Substitutions in a nanobody against a bacterial GIY-YIG domain protein

The target was a bacterial GIY-YIG domain-containing protein: MKQRKFYVYIITNKNNTTFYIGVSDNLMRRMFEHRNELIDGFSKKYQLHKLVYFEEFNYIYNAIRREKQLKNWHRDWKINLIKKDNPNFKDLSEEWFEEMPKQVRHDKKRDSEISSG

The starting nanobody, numbered sequentially along the chain: QVQLQESGGGLVQPGGSLRLSCAASGSSISDYAVGWYRQDPGKGRELVALIFDDDVAYYAGSVKGRFTISRDNAKNTVYLEMSSLKPEDTAVYYCNAGLLGRRGNAEDFWGQGTQVTVSS

Predicted complex (target, then binder):
Amino acid sequence: MKQRKFYVYIITNKNNTTFYIGVSDNLMRRMFEHRNELIDGFSKKYQLHKLVYFEEFNYIYNAIRREKQLKNWHRDWKINLIKKDNPNFKDLSEEWFEEMPKQVRHDKKRDSEISSG
Amino acid sequence: QVQLQESGGGLVQPGGSLRLSCAASGSSISDYAVGWYRQDPGKGRELVALIFDDDVAYYAGSVKGRFTISRDNAKNTVYLEMSSLKPEDTAVYYCNAGLLGRRGNAEDFWGQGTQVTVSS
């Protein structure tokens, strides 16, 4: 059995104006879902596709506690946290997926949306 | 280091079926996200199907309902079962295995590709 990991992460939009904090036991899959807008709700509504921060945990309760802590922070504190290791707000998931988001976004169509199997 | 070998491509009539295999060697792919991509000459690669290490799978809209991706960790192999094949499915099919690195860098490996041709 592989070691199970848990992640607290922060995603934002292109202009870094709206932030979402989440927790997942599969960060790579979760970012695929966010980048392809496969999760209904806030992150889809505001097109939050850019991963700007994450932390890894061995235990789910530590990740949940951290998520709640970060959700209660002032916006400026979140920005300072991100800037420590990612001052330019680069998409940390940019090279995780070969064809995303370049081809899908430039087409402006939703017909090619990837769906769960 | 993972090495990937695709097989199972060929020439098939419209409506036919093929099963592609992506056999891995060097390391287990059980922790990898594995995807099938296809490419027409002169175009970028298009994601066809993706299966994550927790066995959740996703499909391009153009192949949903016709293609099935699956993982057999005991054989260190990922499959793409293709049915109801159409001429527009003609392409070179590649498998890719990706793993999240420590600093957010993805580490991934590509196979050499297998040709699928759907023609009457």

All structures and outcomes here were computed, and none was checked by experiment.

The first candidate, G104M, replaced a CDR3 glycine that made a backbone hydrogen bond to target W96. The substitution was predicted to leave affinity about the same, so the starting design remained the parent. In a shifted pose, methionine only grazed target residues E95 to E98. Binder R103 gained packing on target E95 while binder A106 left target W96, perhaps an even trade.

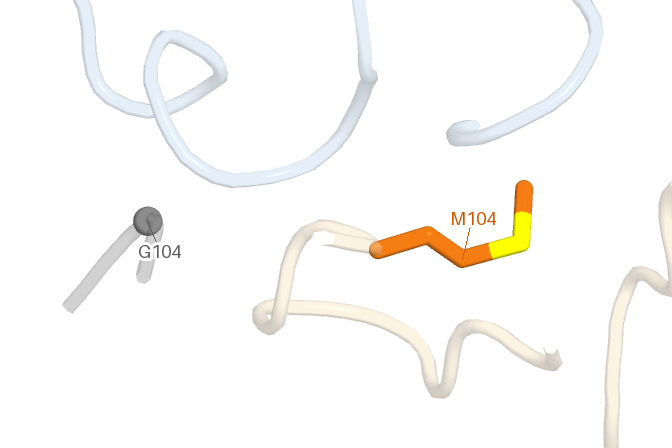
G104M, with the old side chain gray and the new one orange; target residues, blue in close-ups, are too distant to appear here. In every panel, a dashed line is a polar contact in that particular model; some don't hold up in repeat predictions, and the text doesn't count them.

In S30T+F52V, the serine had no lasting target contact, whereas F52 in CDR2 lay against target M28, R29 and F32. The pair presumably made the binder far inferior to the parent. No reliable pose emerged. Losing the ring from that helix seemed the likelier cause, though the substitutions were not separated.

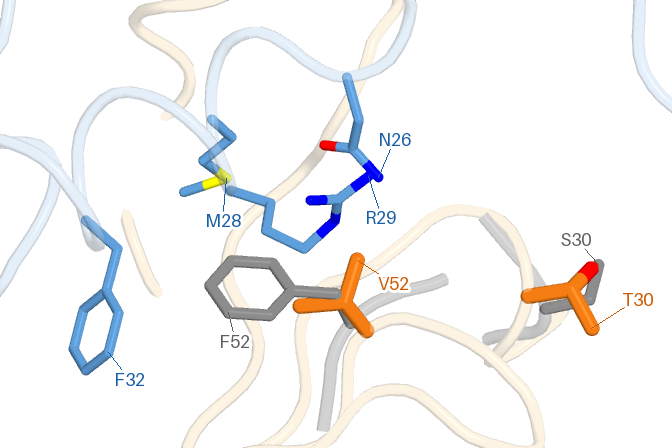
S30T+F52V, overlaid on the parent's pose, with target N26, M28, R29 and F32.

S30G+L50F changed the same serine and a CDR2 leucine resting on target F32. The modelled complex was likely looser than the parent's. G30 made no steady contact, and F50 reached target F32 and F97 as the pose moved. The ring may have crowded the site, or glycine may have loosened CDR1.

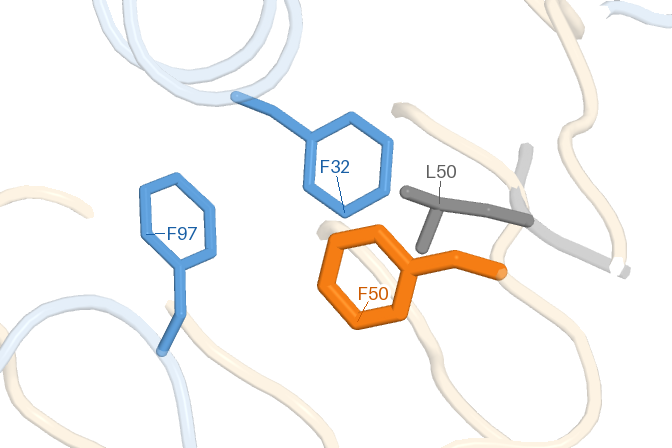
L50F with target F32 and F97.

V56A shortened a CDR2 side chain that leaned on target R29. This candidate was predicted to bind more weakly than the parent. Its placement was uncertain, but alanine probably covered less of the arginine's aliphatic stem.

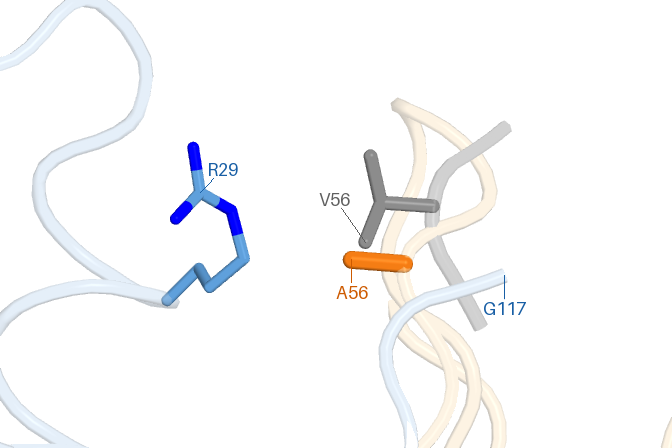
V56A with target R29 and G117.

G104D returned to the glycine bonded to target W96. The substitution sharply reduced predicted affinity and left no dependable pose. Since methionine had been tolerated, the trouble was probably a carboxylate near the target's hydrophobic W96 and acidic E95 and E98, rather than the loss of glycine.

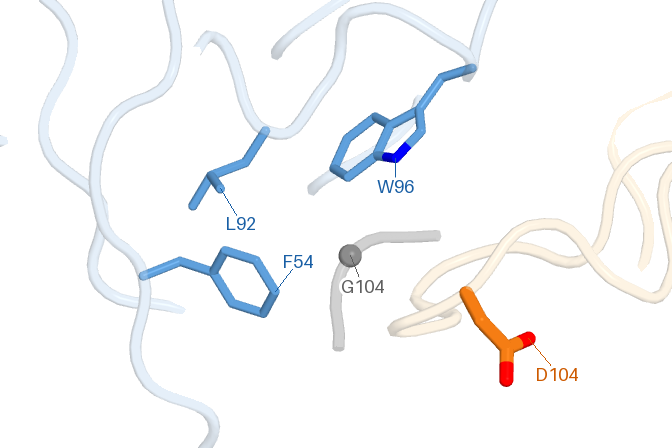
G104D, overlaid on the parent's pose, with target F54, L92 and W96.

N105D altered the next CDR3 residue, which only brushed target W96. It was expected to make the binder inferior to the parent. The pose was unresolved, and so faint a contact explained little, though repulsion from the same acidic loop was plausible.

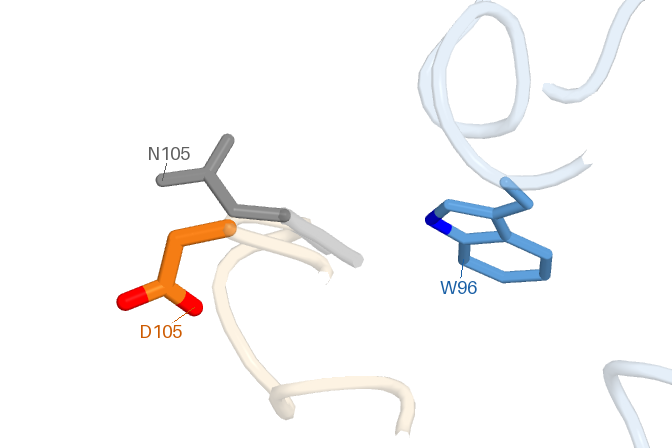
N105D beside target W96.

F52E exchanged the ring lying across target M28, R29 and F32 for glutamate. The computed complex was far looser than the parent's, with no convincing pose. Any attraction to the arginine apparently could not replace broad hydrophobic packing.

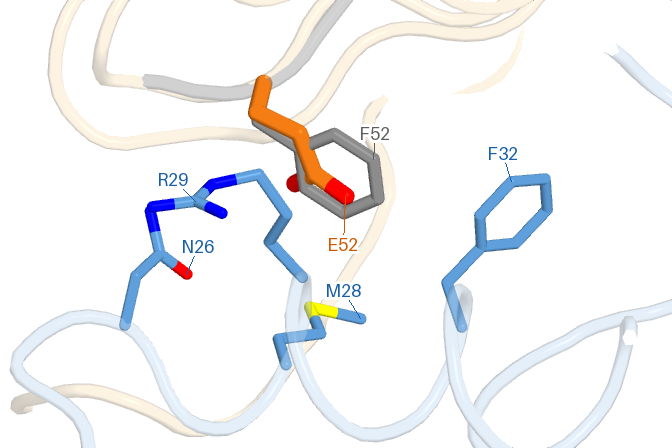
F52E, overlaid on the parent's pose, with target N26, M28, R29 and F32.

G98V added a side chain where CDR3 scarcely reached target M28. This candidate was predicted to bind more strongly and became the parent. Valine packed against the methionine, probably filling a gap. Elsewhere, binder R102 gained a salt bridge to target E56, while binder D54 came near the like-charged target D25.

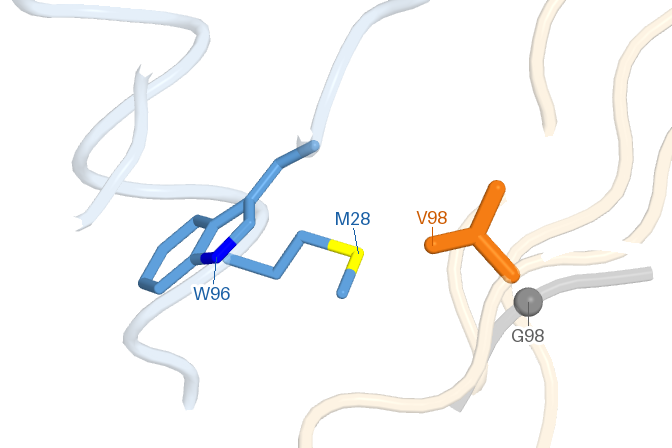
G98V with target M28 and W96.

In Y58F+A106M, the CDR2 tyrosine had contacted target R29, F32, E33 and L38 and hydrogen-bonded to E33, while the CDR3 alanine lay against target W96. Together the substitutions reduced predicted affinity. F58 kept the packing but lost the hydrogen bond, and M106 touched target E95 and W96. The missing hydroxyl was a reasonable suspect, although methionine could have contributed.

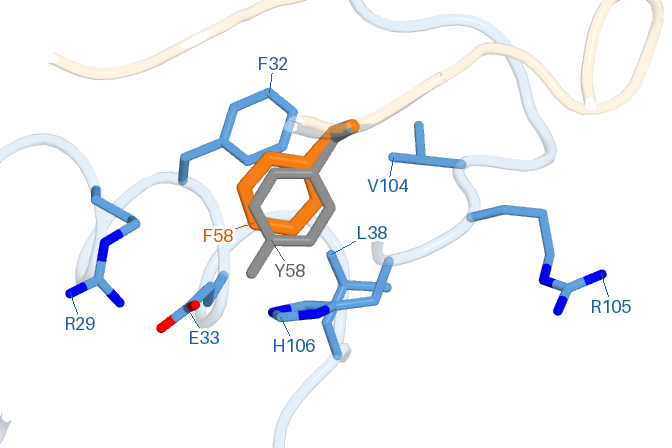
Y58F with target residues including R29, F32, E33 and L38.

Y58R put a positive charge in place of that tyrosine, beside target E33. It presumably made the binder far inferior to the parent. The complex could not be modelled with confidence; a flexible, charged chain was probably a poor replacement for a ring against target F32 and L38.

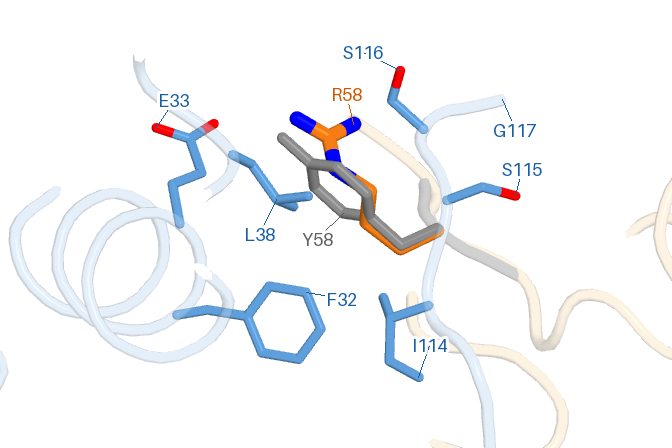
Y58R, overlaid on the parent's pose, with target residues including F32, E33 and L38.

Y58S kept a hydroxyl but removed the ring spanning the same patch. The modelled complex was much looser than the parent's. Serine retained only the contact with target F32, apparently being too short to reach the rest.

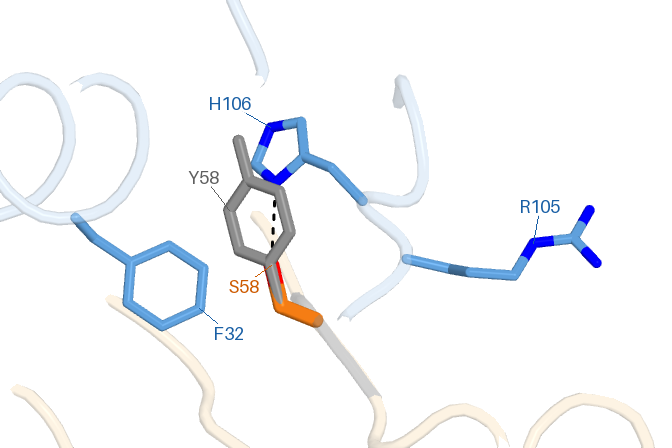
Y58S with target F32, R105 and H106.

F52V+L100F changed both the ring on target M28, R29 and F32 and a CDR3 leucine touching target M28 and W96. This candidate was predicted to bind far more weakly, and its pose was unreliable. That fitted the earlier losses on replacing F52, leaving the effect of L100F itself unknown.

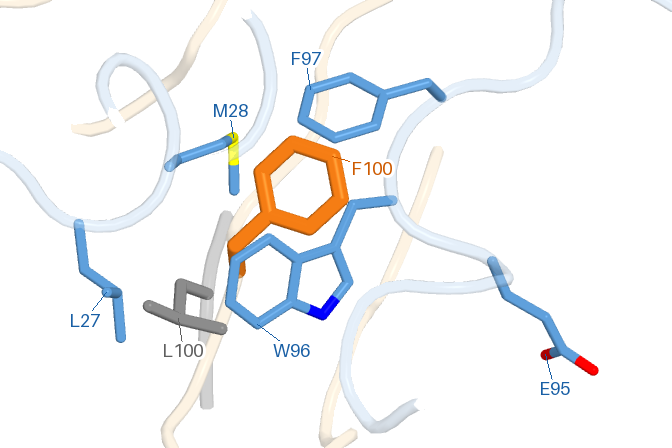
L100F, overlaid on the parent's pose, with target residues including L27, M28 and W96.

D53S+G104Y replaced a CDR2 aspartate hydrogen-bonded to target N26 and the glycine bonded to target W96. The pair enhanced predicted affinity and joined G98V in the parent. Serine kept the bond to N26, while tyrosine packed against target F54 and L92 and hydrogen-bonded to the F54 backbone. The pose shifted, bringing binder L50 onto target F97 and binder L100 onto target Y7 and F54. The wider hydrophobic contact offered an explanation, but removing a negative charge might also have helped.

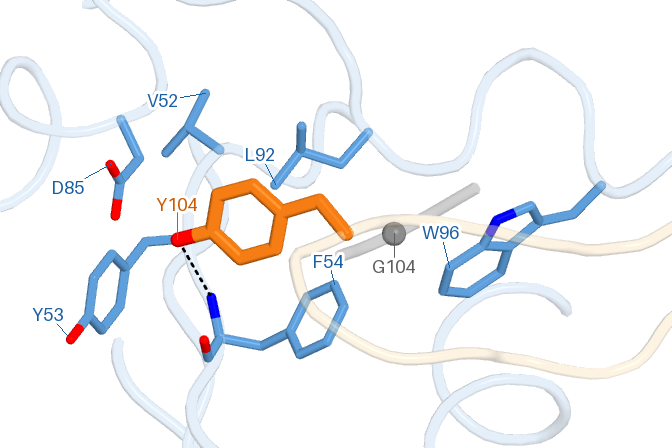
G104Y with target residues including F54, L92 and W96.

Y58S was then made in this parent, where the tyrosine still covered target R29, F32, E33 and L38. The binder was expected to be far inferior to the parent. No trustworthy pose remained, suggesting that the added CDR3 contacts could not compensate for the ring.

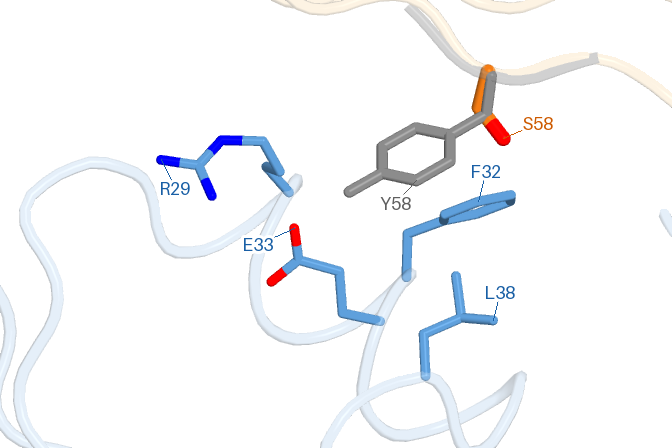
Y58S, overlaid on the parent's pose, with target R29, F32, E33 and L38.

D108K reversed the charge of a CDR3 residue with no persistent target contact. The computed complex was likely tighter, and this candidate became the parent. With a shift in pose, lysine hydrogen-bonded to the backbone of target E95. A positive charge probably suited that acidic loop better than a negative one.

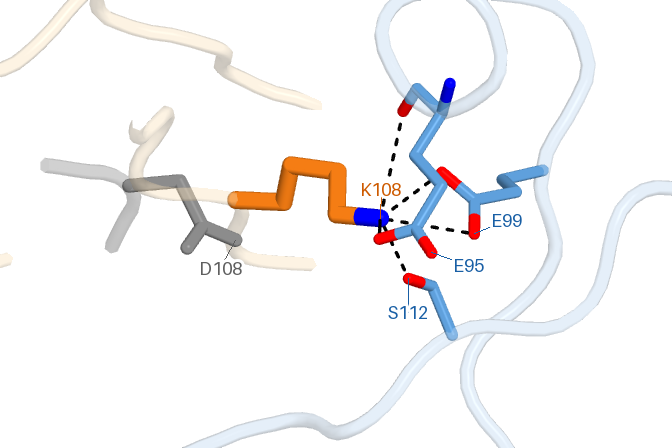
D108K with target E95, E99 and S112.

F109L changed the adjacent CDR3 residue, also without a steady partner on the target. This candidate was predicted to bind about as strongly as the parent and was not carried forward. Leucine likewise stayed out of the interface, which probably explained the indifference.

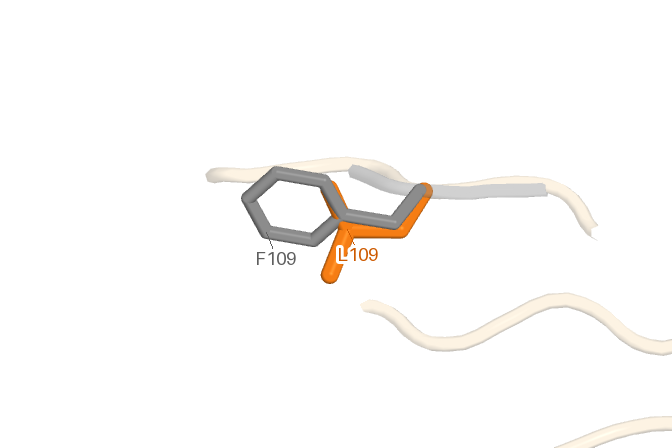
F109L, with no target residue near enough to draw.

Y58V placed a branched hydrophobe where tyrosine contacted target R29, F32 and L38 and bonded to E33. The substitution reduced predicted affinity. In an altered pose, valine touched target F32 and H106, and binder L47 met target M100. Some nonpolar packing may have softened the loss, but valine lacked the tyrosine's reach and hydroxyl.

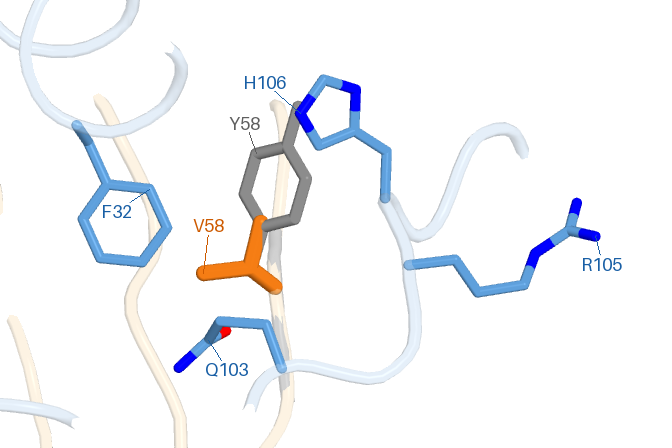
Y58V with target F32, Q103, R105 and H106.

The best design overall carried D53S+G98V+G104Y+D108K, had a confidently modelled interface, and was predicted to bind far better than the start: QVQLQESGGGLVQPGGSLRLSCAASGSSISDYAVGWYRQDPGKGRELVALIFSDDVAYYAGSVKGRFTISRDNAKNTVYLEMSSLKPEDTAVYYCNAVLLGRRYNAEKFWGQGTQVTVSS

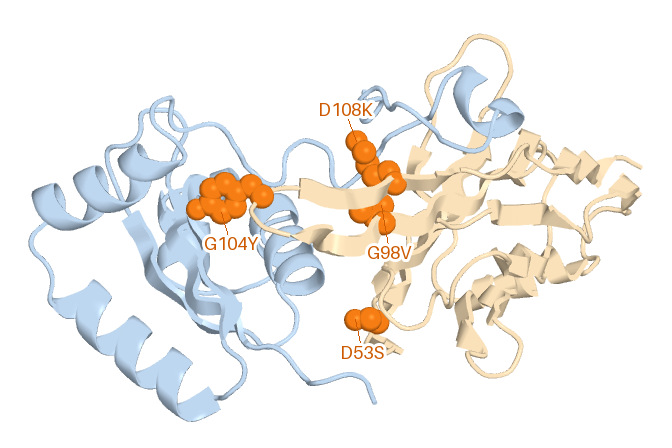
The final complex, with the target pale blue, the binder pale orange and the substituted side chains as orange spheres.

The predictions favored a binder that kept two CDR2 aromatics on the target helix around R29 and F32: F52 for hydrophobic packing, and Y58 for packing plus a hydrogen bond to target E33. Binder L47, L50 and V56 supplied nonpolar support, while binder S53 and D54 hydrogen-bonded to target N26, with D54 also forming a salt bridge to target R29. In CDR3 they favored valine at 98 against target M28, with leucine retained at 100 among target Y7, L27, M28, F54 and W96. Tyrosine at 104, tested only together with D53S, extended the packing to target L92, and lysine at 108 faced the acidic loop at target E95. The predictions argued against small or charged replacements for binder F52 and Y58, against trimming V56, and against aspartate at binder positions 104 and 105.